The nanobody in this study covers one face of a RelE/StbE family addiction module toxin from Synergistes jonesii: a strand near the N terminus, two helical stretches and the loop between them. The surface mixes exposed backbone with nonpolar and charged side chains.

Target sequence: MGKYSVRLKKSEEKALASFDASTQRAIAAKLLSLAKDPYPQGCKKIHGLKNTWRIRSGNFRIVYAVHEDILLILVIRIGDRKDVYKGM

Starting nanobody: QVQLVESGGGLVQAGGSLRLSCAASGSSYSFSFMGWYRQAPGKQRELVATINNNGRIDYADSVKGRFTISRDNAKNTVYLQMNSLKPEDTAVYYCRHFSVKYGLVTEYWGQGTQVTVSS

Predicted starting complex, target first:
Amino acid sequence: MGKYSVRLKKSEEKALASFDASTQRAIAAKLLSLAKDPYPQGCKKIHGLKNTWRIRSGNFRIVYAVHEDILLILVIRIGDRKDVYKGM
Amino acid sequence: QVQLVESGGGLVQAGGSLRLSCAASGSSYSFSFMGWYRQAPGKQRELVATINNNGRIDYADSVKGRFTISRDNAKNTVYLQMNSLKPEDTAVYYCRHFSVKYGLVTEYWGQGTQVTVSS
Repeated sequence: MGKYSVRLKKSEEKALASFDASTQRAIAAKLLSLAKDPYPQGCKKIHGLKNTWRIRSGNFRIVYAVHEDILLILVIRIGDRKDVYKGM
Repeated sequence: QVQLVESGGGLVQAGGSLRLSCAASGSSYSFSFMGWYRQAPGKQRELVATINNNGRIDYADSVKGRFTISRDNAKNTVYLQMNSLKPEDTAVYYCRHFSVKYGLVTEYWGQGTQVTVSS
């Protein structure tokens, strides 16, 4: 695993479990890559939230906060681009 | 920590069969998938087959119809039945375990088992 620990909120553990197998693998690959590099090419900062970013996996988005002081990435939301920002 | 114990590799003639096993230690995963990847000399490691903890399966096109992945939940073990083996199936086969446990994303790889298919 990379330099950062990656943790999912409980709601996002459930979301990941609900996706089809190919989506699960693609998201897993992105999560593991964030552990090595929390700011990969194509990441975008989400304004208004502390050190919070988004990356893409096909039609899905992964929203995550980076806590550099403790080498932690907290995954806040995983969802289809239409829905991922609702309630944020 | 998860430990992965692979078995079942070896030397077999083309057209033959082998069954790989991968036993994973540990439990209490909210989400996981296990599977097999392979790497031939000079090539990138590639997906062979995966099965997740709700039974969804995915295969590489090159092995569909010849390989079958299965899972024994009581033993926390994943199997790969490899039939109609071809020389191009020669590779080191790696077991992989991806999981989320108590929120933490983890990945483990086995040490690999050699499969050699002679013509």

Every structure and binding outcome here comes from computation, not experiment. Residues are numbered sequentially along each chain, without an antibody numbering scheme. All replacements are in the binder, and each variant is built on and compared with the reference, the best design up to that point.

## Variant 1: R56V, V100N, Y102W

This set is predicted to underperform the starting design by a wide margin. In CDR2, V56 lacks the arginine's hydrogen bond to the backbone of target F19. In CDR3, V100 rests against target E13, whereas polar N100 only grazes it, and W102 keeps the backbone bond to target R7. Either loss may contribute.

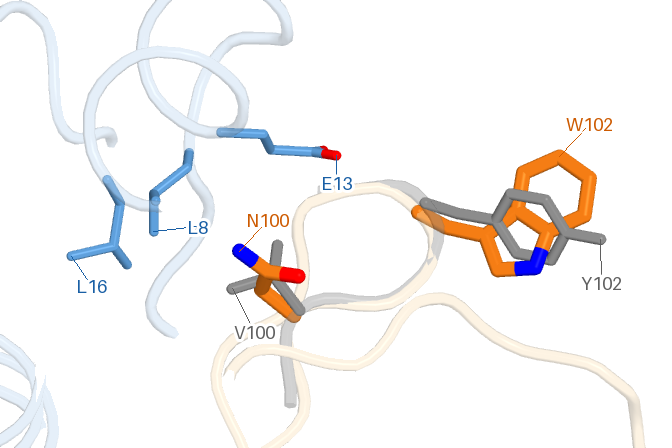
V100N and Y102W near target L8, E13 and L16, with old side chains gray, new ones orange and target residues blue. Only one of the repeated predictions is pictured each time, with dashes for its possible hydrogen bonds; the text counts only contacts that most of the models share.

## Variant 2: F33L, D58E

The pair likely favors complex formation and becomes the reference. In CDR1, L33 keeps the contact with target R25 but gives up A28. In CDR2, the longer E58 preserves the salt bridge to R25 and also reaches target S22, while framework L47 now meets R25. The arginine may be better enclosed, though neither replacement can be credited alone.

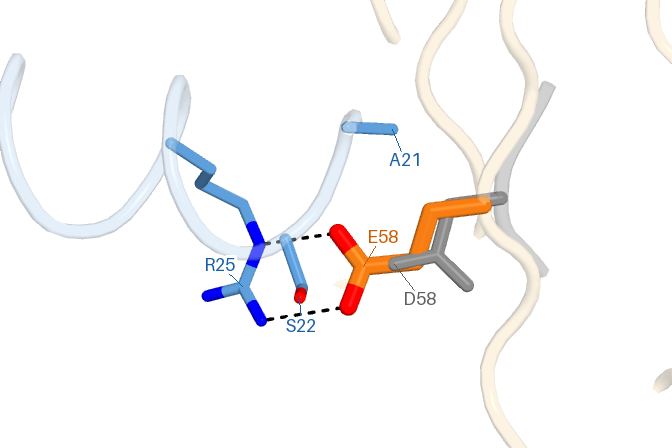
D58E beside target A21, S22 and R25.

## Variant 3: S30P, G103F

These replacements render the binder far less potent in the prediction. Proline at CDR1 position 30 still touches target E13 but has no hydroxyl to bond with it. In CDR3, F103 retains the backbone pairing with target L8 and meets K10, yet loses glycine's backbone bond to E13. The added bulk appears to be poor compensation.

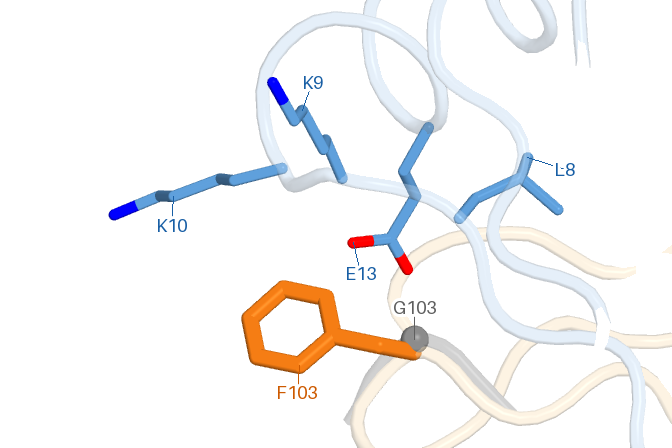
G103F with target L8, K9, K10 and E13.

## Variant 4: R56H, V105T

The computed verdict is destabilizing. Position 56 only skims the target in this reference, as does histidine. In CDR3, T105 keeps valine's backbone pairing and contact with target V6, and even adds a hydrogen bond to that residue's backbone. Burying a hydroxyl in nonpolar surroundings may cost more than the bond returns.

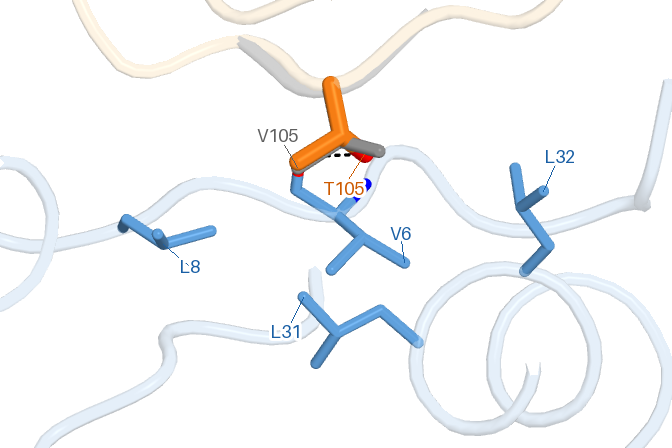
V105T among target V6, L8, L31 and L32.

## Variant 5: N54T, I57V

This variant is predicted to roughly match the reference, which stays. Both positions lie at the CDR2 fringe: N54 brushes target A17 while T54 makes no lasting contact, and either residue at 57 just grazes target A21. There is little to gain or lose.

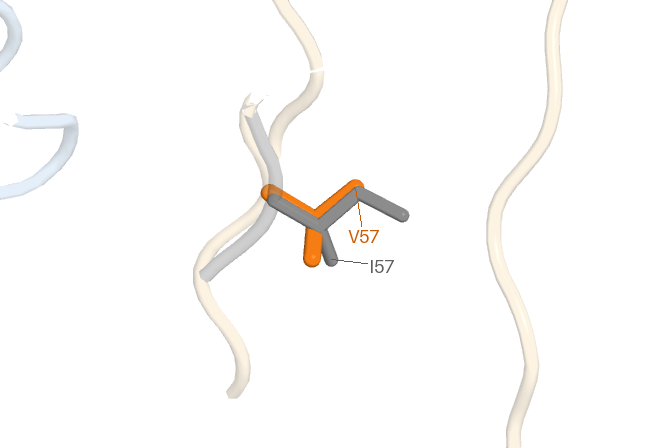
I57V, with no target residue close enough to be drawn.

## Variant 6: V105L

V105L likely favors complex formation and is carried forward. Leucine maintains the backbone pairing and contact with target V6, and extends to L31 and L32. Its greater reach probably fills the hydrophobic patch between strand and helix. Elsewhere, binder L33 and N52 settle against target Q24 and binder F98 against A29, while binder S30 sits less snugly on E13.

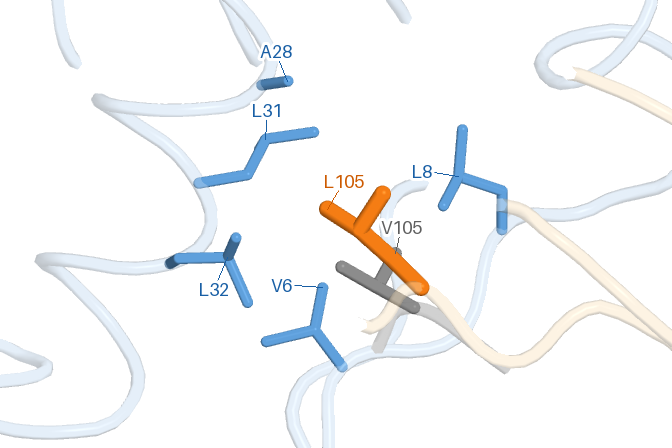
V105L with target V6, L8, A28, L31 and L32.

## Variant 7: T50W, L105D

The pair renders the binder much less potent by prediction, and no reliable bound arrangement emerges. Aspartate would put a charge where L105 lies against target V6, L31 and L32. Tryptophan would add bulk in CDR2, where T50 lightly touches target A21 and R25. Either could be disruptive.

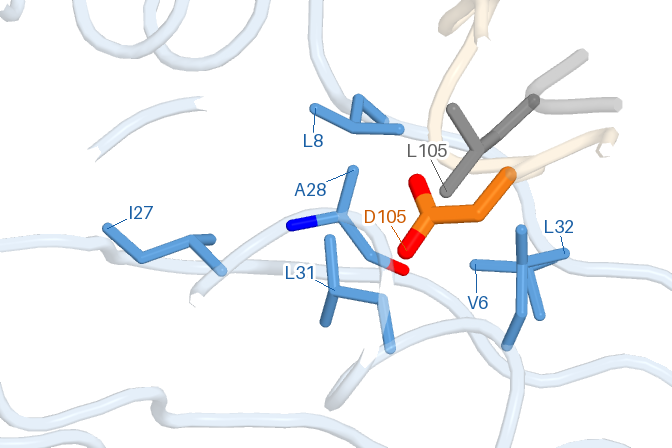
L105D overlaid on the earlier design's pose, with target V6, L8, I27, A28, L31 and L32.

## Variant 8: L33F, N52L

The modelled effect is strongly destabilizing. F33 keeps target R25 but loses Q24. In CDR2, L52 lies against target A21 and Q24 without asparagine's hydrogen bond to the latter. Binder S30, F31 and F98 also lose interactions, despite a new contact between binder V100 and target L8, which suggests that the larger side chains shift the whole fit.

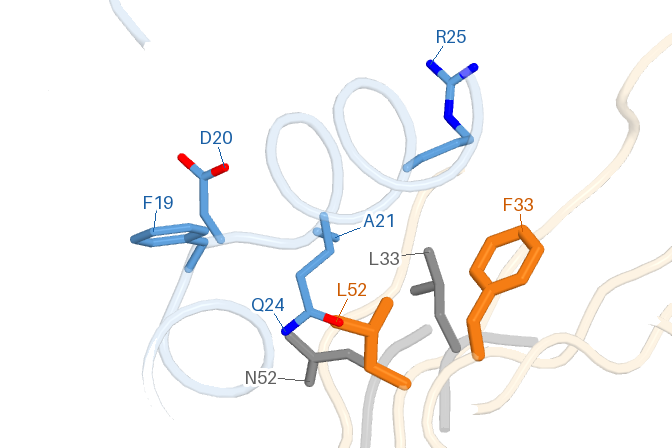
N52L and L33F near target F19, D20, A21, Q24 and R25.

## Variant 9: F98E

F98E is predicted to fall far short of the reference. This CDR3 phenylalanine spans target R25, A28, A29 and L32, whereas glutamate retains only L32 and forms no salt bridge with R25. A carboxylate is probably a poor cover for this largely nonpolar helix face.

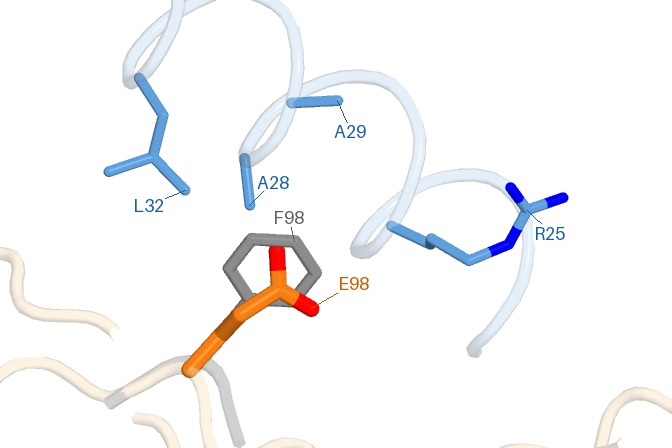
F98E facing target R25, A28, A29 and L32.

## Variant 10: R56A, V100I, T106S

The set likely leaves complex formation about unchanged and is not retained. I100 adds target L8 to valine's contact with E13. Position 56 and CDR3 position 106 have only glancing contacts before and after. Any benefit from isoleucine is either small or offset by its companions.

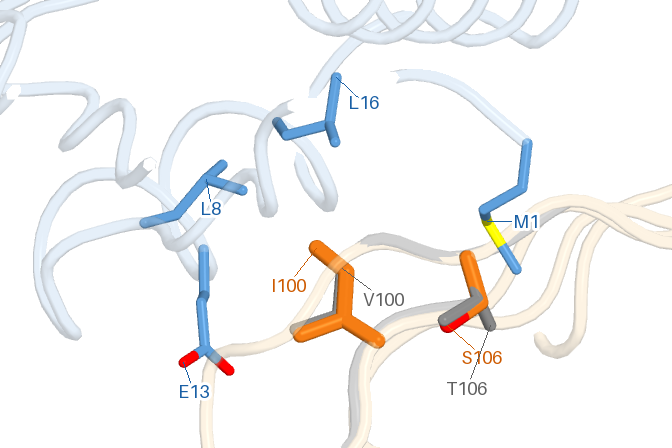
V100I and T106S with target M1, L8, E13 and L16.

## Variant 11: F98V, T106W

These replacements render the binder less potent in the model. V98 scarcely reaches target A28 and L32, and W106 merely exchanges a light touch on L32 for one on target M1. Together with F98E, this suggests that position 98 needs size as well as nonpolar character.

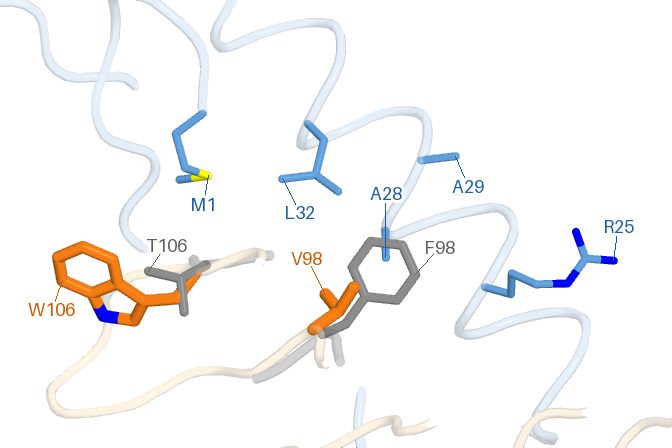
F98V and T106W with target M1, R25, A28, A29 and L32.

## Variant 12: N54E, G103L

The predicted verdict is destabilizing. E54, like asparagine, only brushes target A17. L103 preserves the backbone pairing with target L8 and gains K10, so lost contacts do not explain the result. As with G103F, a side chain may strain a loop better suited to glycine.

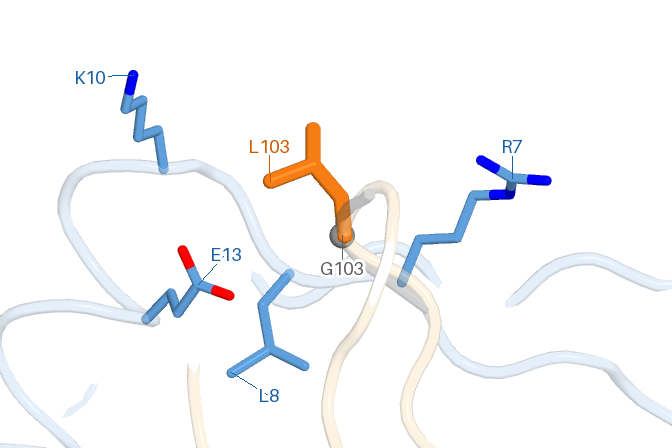
G103L beside target R7, L8, K10 and E13.

## Variant 13: E58Y

E58Y is expected to underperform the reference. Tyrosine still lies against target S22 but cannot form glutamate's salt bridge with R25. As the only replacement, it points to the value of a negative charge here.

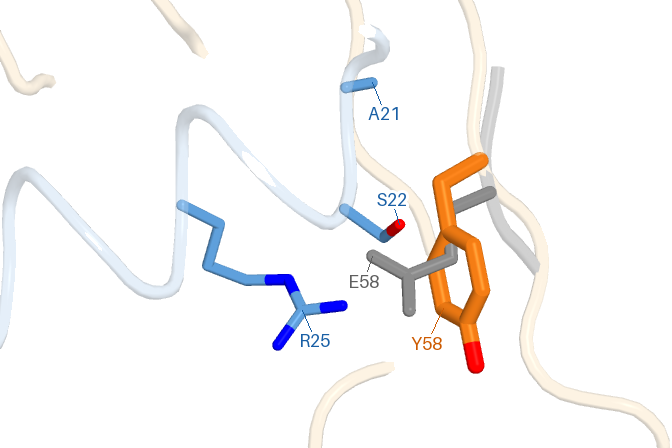
E58Y beside target A21, S22 and R25.

## Variant 14: S30N, L105T

The pair likely disfavors complex formation strongly. N30 touches target E13 without serine's hydrogen bond. T105 again bonds to the backbone of target V6 but falls short of L31 and L32, and binder F98 loses target A29. Both threonine variants suggest that a polar bond cannot substitute for nonpolar bulk at 105.

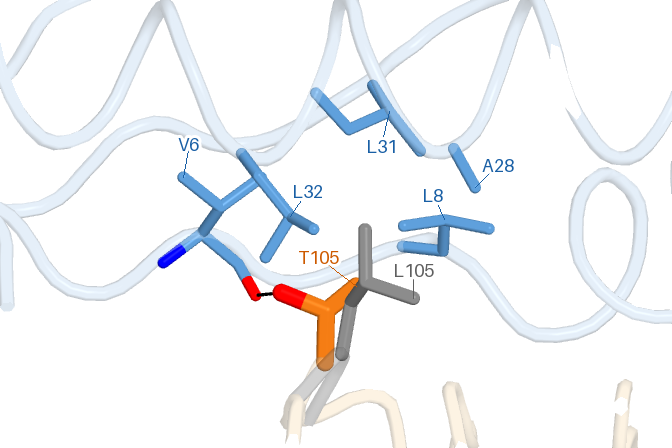
L105T with target V6, L8, A28, L31 and L32.

## Variant 15: N52S, N53K, V100I

The set renders the binder more potent by prediction and becomes the reference. I100 again adds target L8 to E13. S52 gives up the hydrogen bond to target Q24 and barely reaches it, so that bond appears dispensable. CDR2 position 53 has no stable contact as either residue. Since V100I also appears in a neutral variant, the gain belongs to the combination, and the contacts explain it only partly.

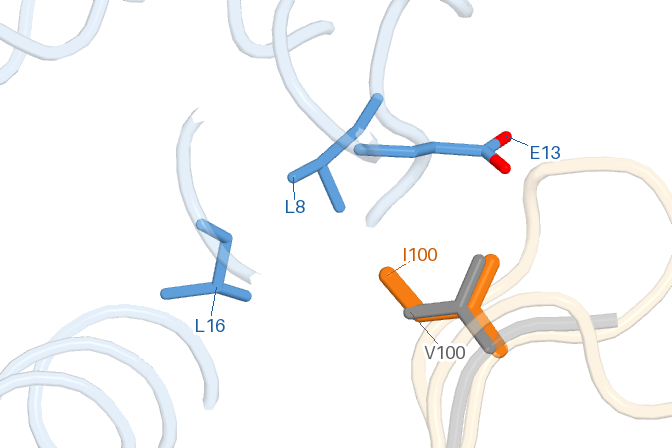
V100I with target L8, E13 and L16.

## Variant 16: S30G, F31W

The computed verdict is neutral, and the reference stays. G30 loses serine's hydrogen bond to target E13. In CDR1, F31 lies against target L16, A17 and Q24; W31 keeps the first two, adds E13 and A28, and hydrogen-bonds to Q24 and, through its backbone, to E13. Binder R56 also meets target S18. Gains and losses may cancel.

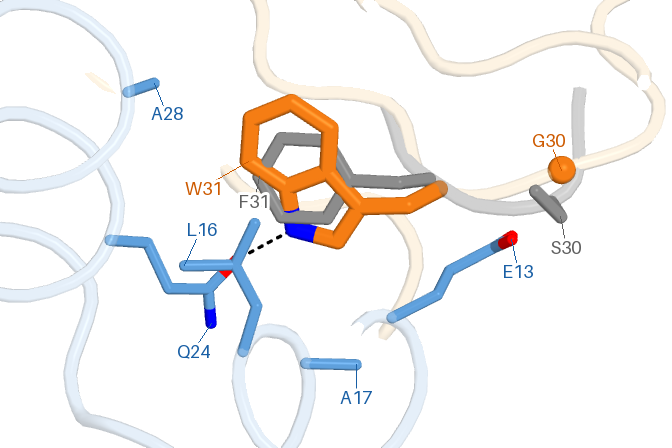
F31W and S30G with target E13, L16, A17, Q24 and A28.

## Variant 17: Y102R, G103Y, L105N

This set is predicted to perform far below the reference and yields no trustworthy bound structure. All three original residues make backbone bonds to the target strand, at R7, L8 and V6 respectively. Bulk at 103 and polarity at 105, where leucine covers target V6, L8, L31 and L32, echo earlier setbacks. The role of R102 cannot be separated.

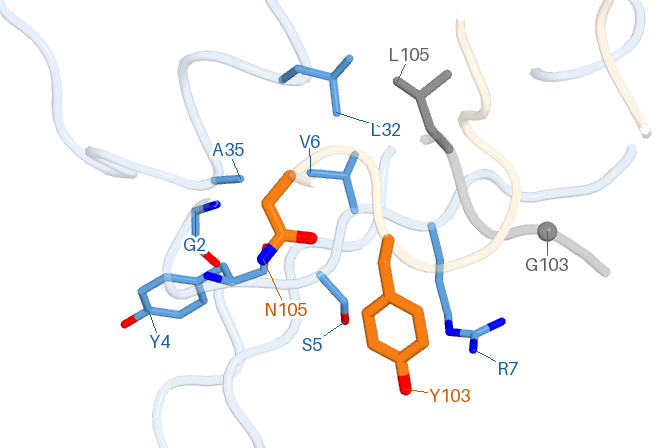
L105N and G103Y overlaid on the earlier design's pose, with target G2, Y4, S5, V6, R7, L32 and A35.

## Variant 18: L33F, L104V, E107A

The set likely disfavors complex formation. F33 keeps target Q24 and R25 and adds A21. In CDR3, the shorter V104 largely loses leucine's contact with target R7, while A107 still touches L32 as glutamate does. The loss at R7 is a plausible cause, although both variants restoring F33 fare worse.

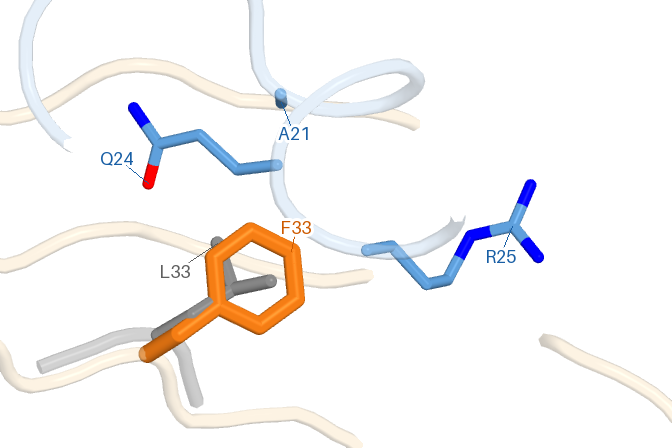
L33F beside target A21, Q24 and R25.

## What the target asks of a binder

The best design is variant 15, which carries F33L, N52S, N53K, D58E, V100I and V105L. It is predicted to bind far better than the starting nanobody, with a confidently modelled interface.

Final nanobody: QVQLVESGGGLVQAGGSLRLSCAASGSSYSFSLMGWYRQAPGKQRELVATISKNGRIEYADSVKGRFTISRDNAKNTVYLQMNSLKPEDTAVYYCRHFSIKYGLLTEYWGQGTQVTVSS

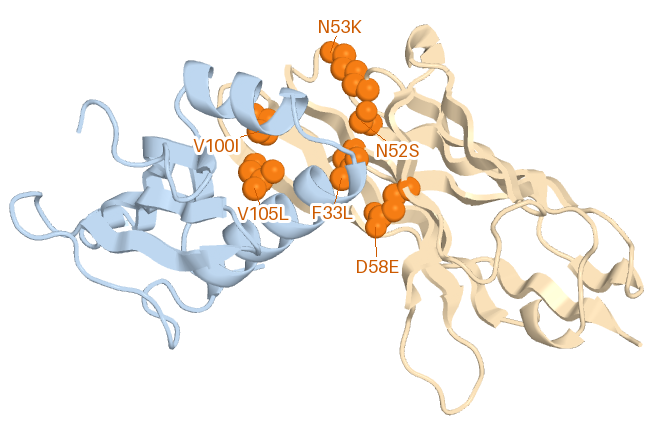
The final complex, with the target pale blue, the binder pale orange and side chains that differ from the start as orange spheres.

The predictions favor a CDR3 whose backbone at 102, 103 and 105 bonds to the target strand from V6 to L8, with glycine at 103 and leucine at 104 against target R7. Nonpolar side chains cover the adjoining surface: leucine at 105 between strand and helix, phenylalanine at 98 over target A28, A29 and L32, and isoleucine or valine at 100.

In CDR1 and CDR2, they favor an aromatic residue at 31 over target L16 and A17, a hydrogen bond from this region to E13, and an acidic residue at 58 paired with R25, which binder L33 and L47 flank. Binder R56 bonds to the backbone of target S18 and F19 in the final model, though this contact varies between designs. Positions 54 and 57 appear tolerant of conservative replacements.

The predictions argue against polar or charged residues at 105, small or acidic ones at 98, bulk at 103 and loss of the charge at 58. Larger residues at 33 and 52 also look unfavorable, although that evidence comes only from combined replacements.